# Reading the interface between a minibinder and a bacterial DUF1837 protein

The target is a bacterial DUF1837 domain-containing protein: MSIKDLIRFCSKKYGEEASLMAVDFSLTTISSDQWFRVYISPPGGAWQELFIEYNNKSHKFYVGKSVQRVDLILQKSDTPTVLFFIGEAKDDYKKVLSDRDKIKRCMLDMLKFITNVEVEGKKPFKTSKFIPIFAFIAGINARSFGEFADRVLSKENELVKETINDLEPHSTERLVIISYIDETKTKFILNFSDNFDPNLKKYFKKIFSEISDNKKQK

The starting design is a minibinder of 93 residues: MDFTFEEMLEILRKARETADPEEREALDIAIEILEKKMRGEKPTEEEKERYRKGFYEMLRLDNRARRRGSEEDRVTAYVLLFAAYLGVFLAQL

The predicted pose of the binder on its target:
């Protein structure tokens, strides 16, 4: 029995939650690297508590109701520059498109929080002391599985990139769209923004066991 | 592949046997959620709030286990993540 089996069990009914859990599991458990949860959206409600790792300690913070949150924030602090994965999941790519302005607001609020958070009397992320990775996570829905994968490889993906291209300086260099290709949520297609850091691109491809099935072009 | 509620329950109970007091309390919440689902029971609003707090504690303890980093702590982290996901899935009410 494994978390993969639990995610698979969930995926037909709780497609958005299962996608979120699959990405979380891939980064925090499948990778050999250490990722910590800053925030993960619970079912049925918005939480006001976030965690920041600093000096080998987890620090709890409360954010106000006016602060918009994304679904998943992970922190990797065992690198020369701290990474923040900032992800929003939808169960349909069309919902990503229709909700893009709200998602942008949520990502901006989280960037502002991370940048300005005070930990042990310091603002460790006030300057360019972290690398945000913005992620749109396509929800898993068996009905739309094939159609959604094909559209992620199409021009519609460019509209999502354009929507968040000015989220902050270099946001267009730090966007990834993570899409599924099967209902188990164990195979993903990653689409990266132009000029996405080649080393980070390679890293995320490795972790998500990026599907190399380019044979679809036949 | 079939994934039975009985198998999930066994994972949680086995982990509980060696858990520290905070981990045990969190695992007891996941066990309660699963047992209610197996009996076809729906939680009350008060129980739902307690389950949300339990889910939060499972994730906090998962971060703690990951920070500690031993082989035993990695097993603990895996089980707490399993419990948290189980709670999300079953207590969606």
């Amino acid at each position: 029995m494994s978390i993969k089996d639990l995610i698979r069990f969930c995926s037909k009914k709780y497609g958005e939650e299962a996608s979120l859990m699959a990405v979380d599991f891939s980064l925090t458990t499948i990778s050999s690297d250490q990722w910590f949860r800053v925030y993960i959206s619970p079912p049925g409600g918005a939480w006001q508590e976030l965690f920041i790792e600093y000096n080998n300690k987890s620090h709890k913070f409360y954010v106000g109701k006016s602060v918009q949150r994304v679904d998943l924030i992970l922190q990797k602090s065992d690198t020369p520059t701290v990474l923040f994965f900032i992800g929003e999941a939808k169960d349909d790519y069309k919902k990503v498109l229709s909700d893009r302005d709200k998602i942008k607001r949520c990502m901006l609020d989280m960037l502002k929080f991370i940048t300005n958070v005070e930990v042990e009397g310091k603002k460790p992320f006030k300057t360019s002391k972290f690398i945000p990775i913005f992620a749109f996570i396509a929800g898993i829905n068996a009905r739309s599985f094939g159609e959604f994968a094909d559209r992620v490889l199409s021009k519609e993906n460019e509209l999502v990139k354009e929507t968040i291209n000015d989220l902050e300086p270099h946001s267009t260099e730090r966007l990834v769209i993570i899409s599924y290709i099967d209902e188990t949520k164990t195979k993903f297609i990653l689409n990266f923004s132009d000029n996405f850091d080649p080393n980070l691109k390679k890293y995320f491809k490795k972790i998500f066991s990026e599907i190399s099935d380019n044979k679809k072009q036949k | 592949m079939d994934f039975t509620f009985e198998e999930m329950l066994e994972i949680l109970r086995k982990a509980r046997e060696t858990a520290d007091p905070e981990e045990r309390e969190a695992l007891d919440i996941a066990i309660e959620i699963l047992e209610k689902k197996m009996r076809g029971e729906k939680p009350t609003e008060e129980e739902k709030e307690r389950y949300r707090k339990g889910f939060y504690e499972m994730l906090r303890l998962d971060n703690r286990a990951r920070r500690r980093g031993s082989e035993e702590d990695r097993v603990t982290a895996y089980v707490l993540l399993f419990a948290a996901y189980l709670g999300v899935f079953l207590a969606q009410l």

The site has two neighbouring parts. Binder helix 4 lies against a largely helical, hydrophobic patch that includes target Ile3, Leu6, Met21 and Phe25. Binder helix 3 crosses strands and loops, where target Phe36, Ile40, Trp47 and Phe51 mix with the charged Arg37 and Glu53.

Every structure described here, and every gain, loss or tie in binding, is a computational estimate and not a measurement. Each variant is made from the best design so far, called the current lead, and compared with it.

## 1. Leu81→Asn

Introduce Leu81→Asn and what you get is a steep decline in predicted binding. Leu81, on binder helix 4, rests against target Ile3, and with asparagine there the binder can no longer be placed reliably. Asparagine is similar in size but polar, so the likely cost is an amide stranded in a greasy environment. The starting design remains the current lead.

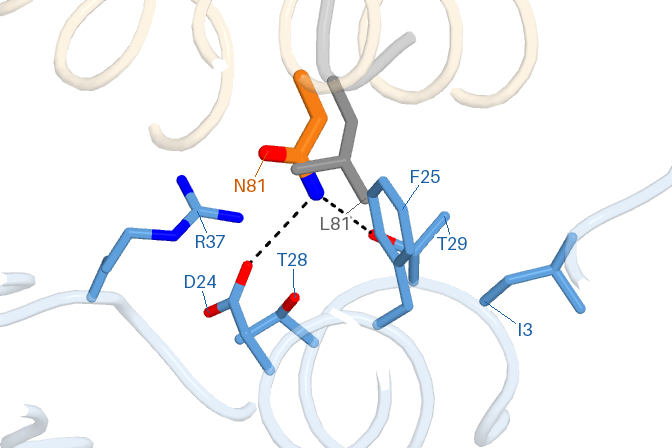
Binder Leu81→Asn, with the old side chain in gray, the new one in orange, and target residues including Ile3, Phe25 and Thr28 in blue. Only one of the repeated predictions is pictured each time, with dashes for its possible hydrogen bonds; only those that persist from model to model count as bonds in the text.

## 2. Leu59→Lys

Variant Leu59→Lys, modelled against the target, shows a large loss in affinity. Leu59, on binder helix 3, touches target Arg37 and Ile40, while the lysine variant has no dependable docked arrangement. Lysine gives up a compact hydrophobic shape and would bring positive charge toward Arg37, and either could contribute. Leucine stays.

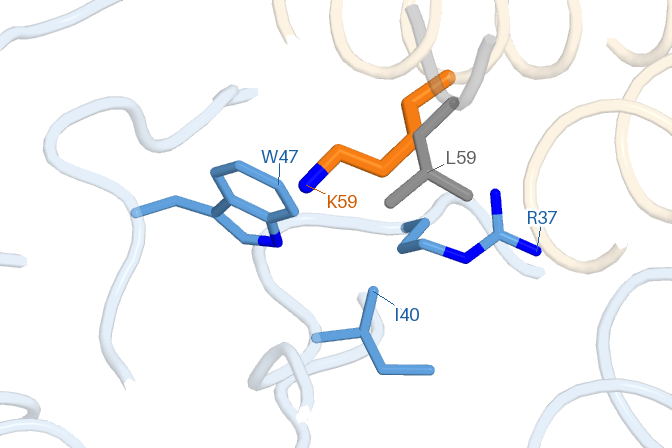
Binder Leu59→Lys beside target Arg37, Ile40 and Trp47.

## 3. Tyr85→Phe

With Tyr85→Phe, predicted binding comes out weaker than for the current lead. Tyr85, on binder helix 4, lies against target Ile3, Ile7 and Met21, and hydrogen bonds to Asp24 and the backbone of Met21 and Phe25. Phenylalanine keeps the ring but lacks the hydroxyl, and the binder's placement becomes uncertain. This suggests that the polar tip helps to seat the ring, and tyrosine is retained.

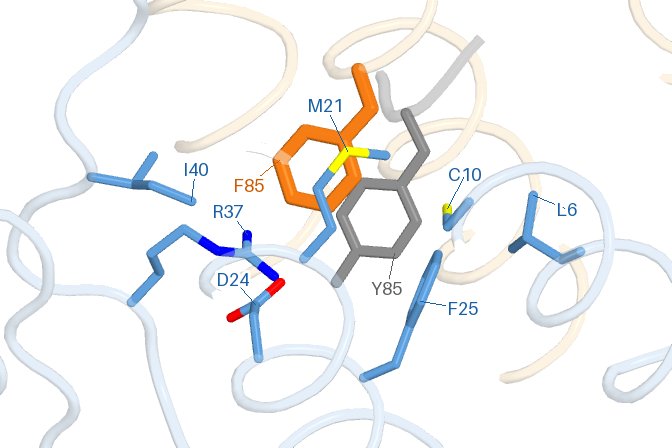
Binder Tyr85→Phe among target residues including Met21, Asp24 and Phe25.

## 4. Arg60→Trp

Arg60→Trp is expected to leave binding about as it is. Both side chains reach from binder helix 3 to target Phe51, and elsewhere binder Gln92 picks up a hydrogen bond to target Glu17. A guanidinium group and an indole can each lie against an aromatic ring, which may explain the tie. The substitution is not carried forward.

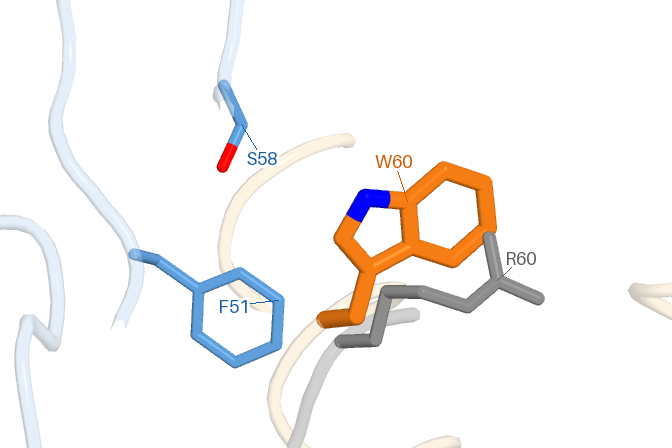
Binder Arg60→Trp with target Phe51 and Ser58.

## 5. Phe82→Met

Next comes Phe82→Met, and the predicted call is no real effect on binding. Phe82, on binder helix 4, meets target Ile3 and Leu6, whereas methionine meets target Met1 and Ser2. Binder Phe3 and Arg67 shed some packing, and binder Asp2 comes near the like-charged target Asp5. A flexible hydrophobic side chain seems an adequate replacement, but the current lead keeps phenylalanine.

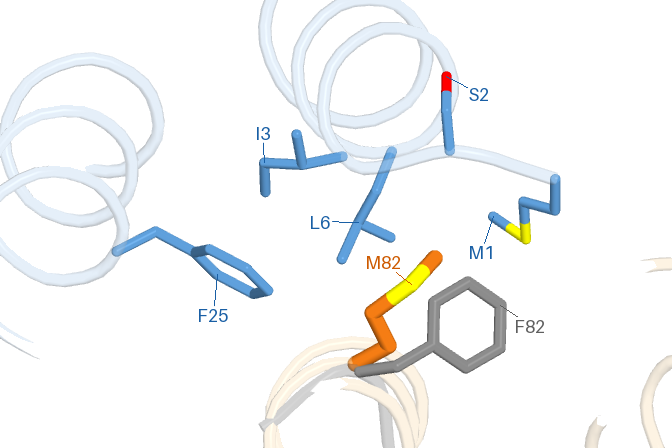
Binder Phe82→Met near target Met1, Ser2, Ile3, Leu6 and Phe25.

## 6. Arg66→Val

Introduce Arg66→Val and the result is a sharp drop in computed binding. Arg66, on binder helix 3, leans on target Thr28 and hydrogen bonds to its backbone and to Thr29, while its own backbone bonds to target Gln34. No trustworthy complex emerges with valine, which probably lacks both the reach and the hydrogen bond donors this spot needs. Arginine stays.

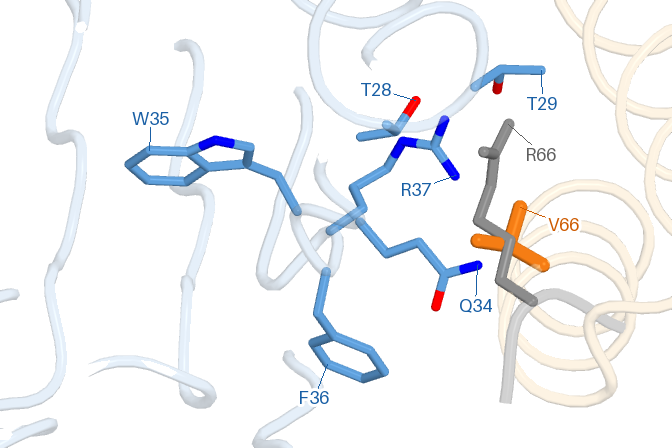
Binder Arg66→Val with target residues including Thr28, Thr29, Gln34 and Arg37.

## 7. Arg66→Asp

Variant Arg66→Asp, assessed against the target, gives a large predicted loss in affinity. Binder Arg66 sits close to target Arg37, so reversing its charge could in principle turn repulsion into attraction. Yet the variant finds no well-defined position. Like valine, aspartate is short and its side chain donates no hydrogen bonds, which suggests that arginine's bonding outweighs the repulsion. The current lead is unchanged.

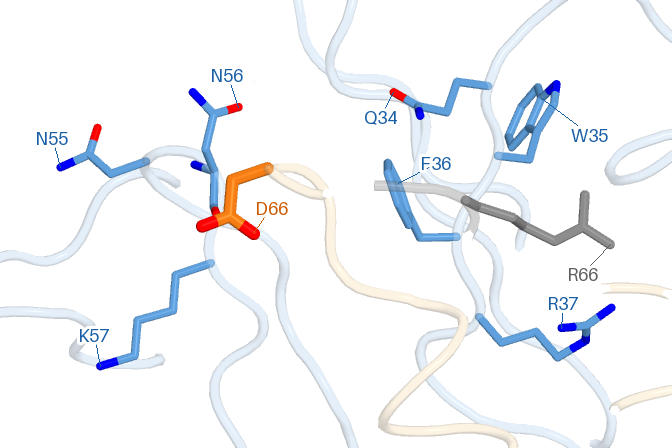
Binder Arg66→Asp, laid onto the earlier design's pose, with target residues including Gln34, Phe36 and Arg37.

## 8. Tyr85→Gly

With Tyr85→Gly, modelled binding comes out far weaker than for the current lead. Glycine removes both the ring that meets target Ile3 and Met21 and the hydroxyl available to Asp24, and the docking becomes unreliable. The penalty exceeds that for phenylalanine, so the ring probably matters in its own right, though glycine may also loosen binder helix 4. The variant is dropped.

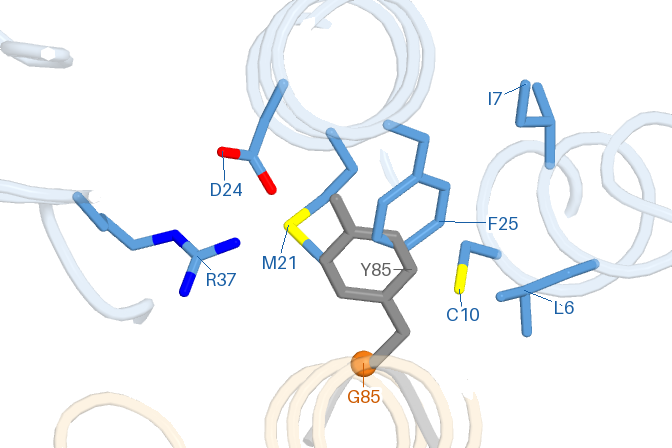
Binder Tyr85→Gly with target residues including Ile7, Met21, Asp24 and Phe25.

## 9. Asn63→Met

Asn63→Met is expected to leave binding essentially unchanged. Asn63, on binder helix 3, touches target Phe36 and hydrogen bonds to the backbone of Arg37. Methionine trades that bond for broader packing across target Thr28, Phe36 and Arg37. The binder backbone also gains a bond from Leu59 to target Arg37 and loses the one from Arg66 to target Gln34. These changes appear to cancel, and asparagine is kept.

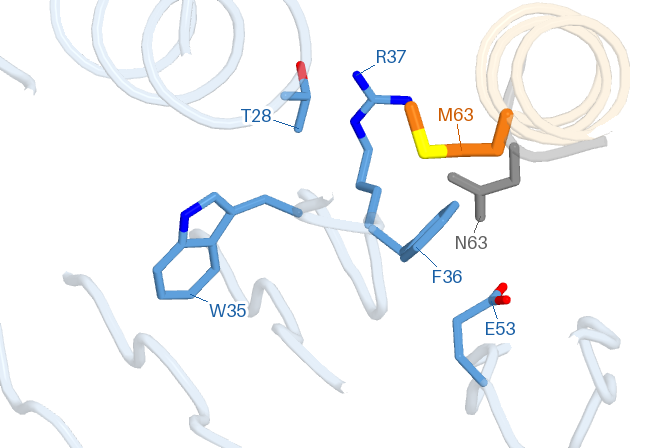
Binder Asn63→Met with target residues including Thr28, Phe36 and Arg37.

## 10. Asp62→His

For Asp62→His, the predicted call is enhanced binding. Asp62, on binder helix 3, forms a salt bridge with target Arg37. Histidine gives this up to rest against target Thr28 and hydrogen bond to Thr29.

Its neighbours adjust. Binder Arg66 releases target Thr29, is no longer close to Arg37, and bonds to the backbone of Ser31 and Asp33, while the backbone of binder Arg67 bonds to target Gln34. This reorganised network is plausibly worth more than the salt bridge. The variant becomes the current lead.

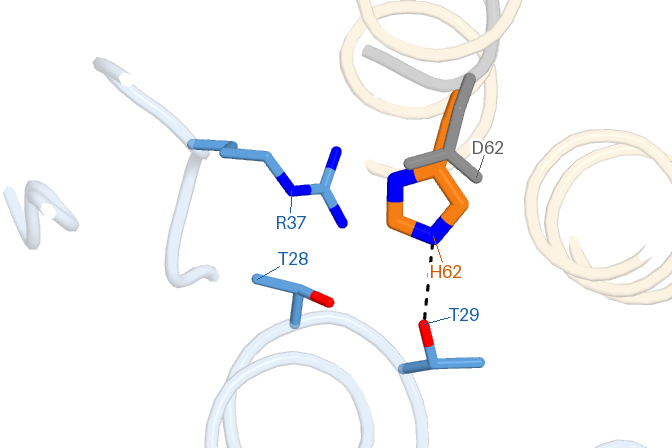
Binder Asp62→His with target Thr28, Thr29 and Arg37.

## 11. Tyr85→Leu

Introduce Tyr85→Leu and you get a large fall in predicted binding. In the current lead, binder Tyr85 still touches target Ile3 and Met21 and bonds to Asp24 and nearby backbone. With leucine, no clear binding mode is found. Since leucine is hydrophobic and suits a helix, those qualities alone seem insufficient without the ring and hydroxyl. Tyrosine stays.

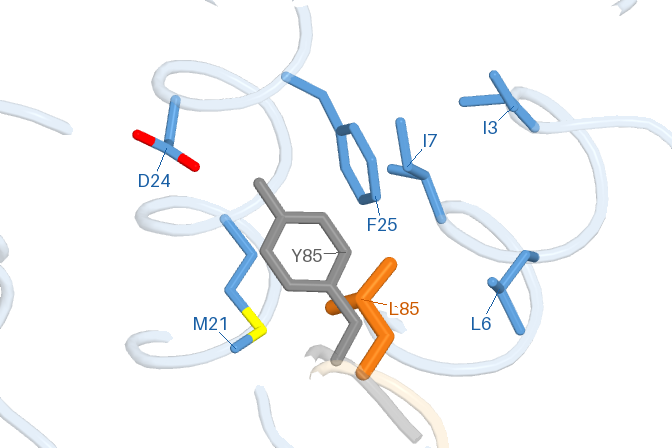
Binder Tyr85→Leu with target residues including Ile3, Met21, Asp24 and Phe25.

## 12. Tyr78→Pro

Variant Tyr78→Pro, computed against the target, shows a loss in affinity. Tyr78, on binder helix 4, covers target Ile3 and Phe25 and hydrogen bonds to the Ile3 backbone. Proline reaches only target Thr29. The missing contacts are a likely cause, and proline may also disturb the helix because it has no backbone amide hydrogen. The variant is set aside.

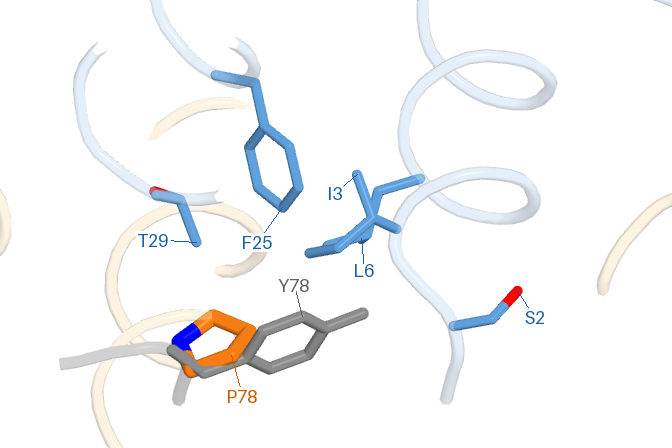
Binder Tyr78→Pro with target residues including Ile3, Phe25 and Thr29.

## 13. Met1→Phe

With Met1→Phe in the binder, predicted binding comes out about equal to that of the current lead. Either side chain, at the tip of the binder's opening loop, touches target Phe9. The backbone bond from binder Arg67 to target Gln34 is lost. Chain ends are often mobile, which may be why an aromatic pairing brings no net benefit, and methionine remains.

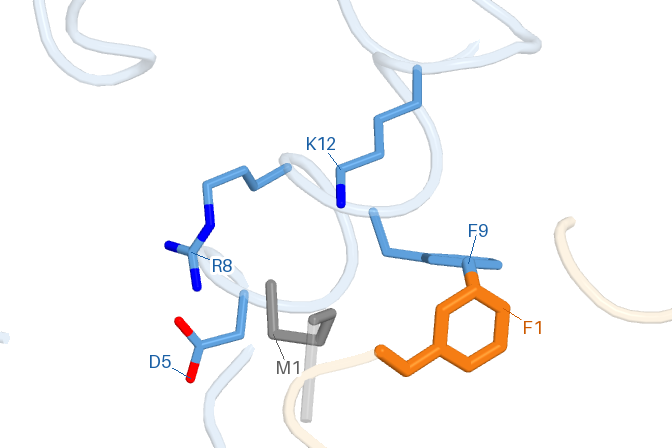
Binder Met1→Phe with target Asp5, Arg8, Phe9 and Lys12.

## 14. Leu59→Trp

Leu59→Trp is expected to weaken binding greatly. In the current lead, binder Leu59 touches target Arg37. Tryptophan keeps that contact, adds a backbone hydrogen bond to it, and extends to target Ile40 and Trp47. Binder Phe55 and Tyr56 gain contacts too.

These additions do not explain the loss. The bulky indole may strain the fit of helix 3, a reminder that more contact need not mean a better interface. Leucine is retained.

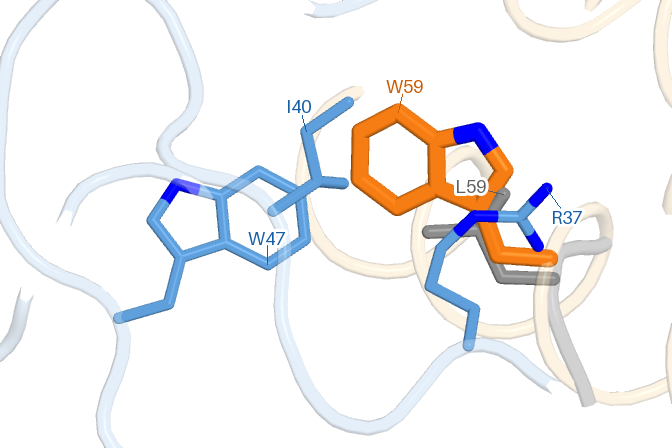
Binder Leu59→Trp with target Arg37, Ile40 and Trp47.

## 15. Arg67→Lys

Turning to Arg67→Lys, the prediction is reduced binding. From binder helix 3, lysine preserves the salt bridge to target Glu53 and the contact with Phe36. It loses arginine's packing against target Asn56 and Lys57 and the backbone bond to Gln34, and binder Tyr78 loses packing against target Ile3. Charge alone is apparently not enough, and the broad guanidinium group probably supplies useful surface. Arginine stays.

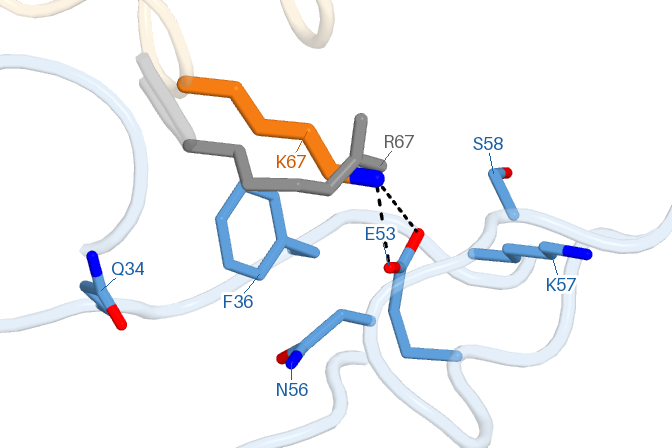
Binder Arg67→Lys with target residues including Phe36, Glu53, Asn56 and Lys57.

## 16. Leu59→Asp

Introduce Leu59→Asp and what follows is a severe decline in modelled binding. Binder Leu59 lies against target Arg37, which an aspartate could in principle pair with, but no convincing complex forms. With lysine, tryptophan and aspartate all faring badly, the position seems to need a nonpolar side chain of moderate size. The current lead stands.

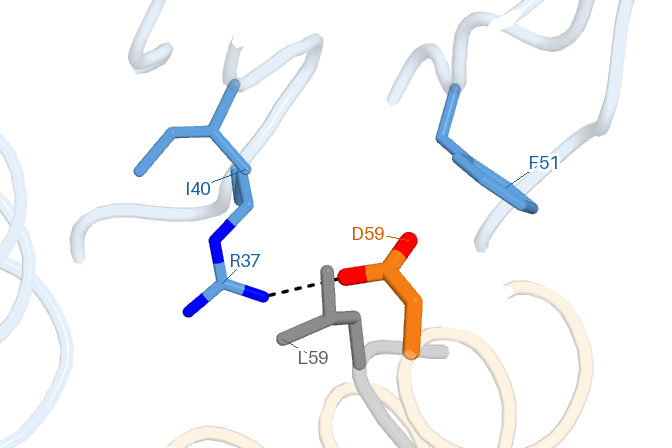
Binder Leu59→Asp with target Arg37, Ile40 and Phe51.

## 17. Met58→Ile

Variant Met58→Ile, evaluated against the target, gives a predicted gain in affinity. Neither side chain at this position on binder helix 3 makes lasting contact with the target. The changes appear elsewhere: binder Asp2 and the backbone of Phe3 gain hydrogen bonds to the backbone of target Met1, binder Ile11 loses touch with that residue, and Asp2 approaches the like-charged target Asp5.

The effect is presumably indirect, perhaps through altered packing inside the binder, though the contacts do not settle this. The variant, which also carries His62, becomes the current lead.

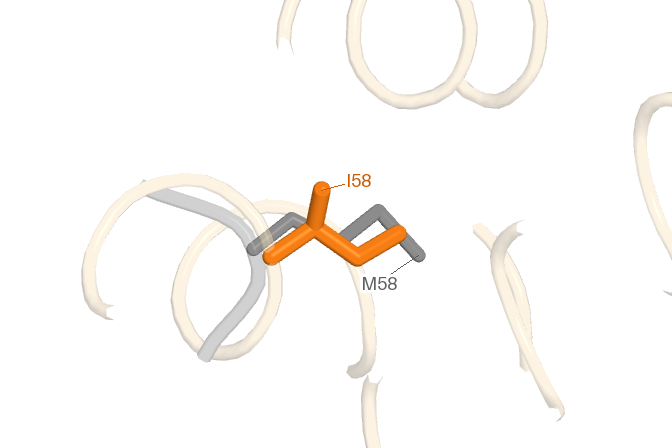
Binder Met58→Ile, with no target residue close enough to be drawn.

## 18. Asp2→Gln

With Asp2→Gln, computed binding comes out roughly level with the current lead. Asp2, in the binder's opening loop, bonds to the backbone of target Met1 but sits near target Asp5. Glutamine instead lies against target Met1 and Ser2. Relief of the repulsion may offset the lost hydrogen bond, and aspartate is kept.

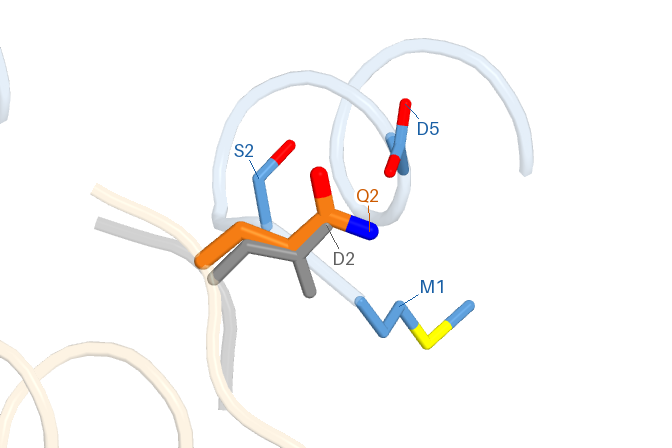
Binder Asp2→Gln with target Met1, Ser2 and Asp5.

## The best design and what the target wants

The best design overall carries Asp62→His + Met58→Ile: MDFTFEEMLEILRKARETADPEEREALDIAIEILEKKMRGEKPTEEEKERYRKGFYEILRLHNRARRRGSEEDRVTAYVLLFAAYLGVFLAQL

It is predicted to bind far better than the starting design, and its interface is modelled with confidence.

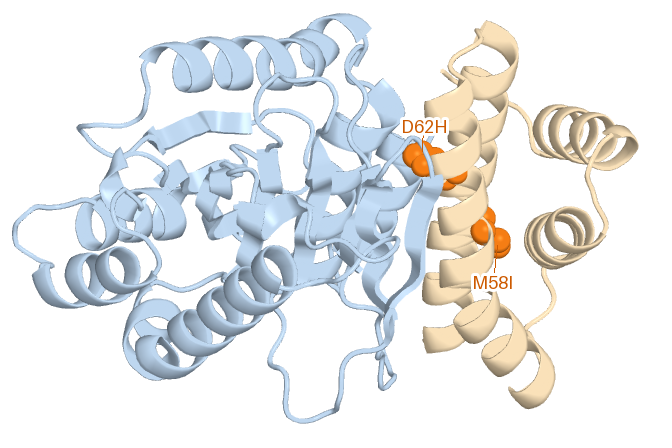
The whole final complex, with the target in pale blue, the binder in pale orange, and the side chains from Asp62→His + Met58→Ile as orange spheres.

On binder helix 4, the predictions favor hydrophobic and aromatic side chains over the target's helical patch. Position 85 does best as tyrosine, with a ring for target Ile3 and Met21 and a hydroxyl for Asp24. Binder Tyr78 and Leu81 cover target Ile3 and Phe25, while position 82 accepts phenylalanine or methionine.

On binder helix 3, they favor leucine at 59 against target Arg37 and histidine at 62 beside target Thr28 and Thr29. Arginine is preferred at 66, where it reaches the target backbone, and at 67, where it combines packing with a salt bridge to target Glu53. Isoleucine at 58 helps without steady contact of its own. Binder positions 1, 2, 60 and 63 each tolerate the one alternative tried.

The predictions argue against charge or great bulk at binder position 59, short side chains at 66, lysine at 67, proline at 78, a polar amide at 81, and any trimming of Tyr85. They also give no support to placing acidic residues near target Arg37 simply to match its charge, since at binder positions 59, 62 and 66 another side chain fares better than aspartate.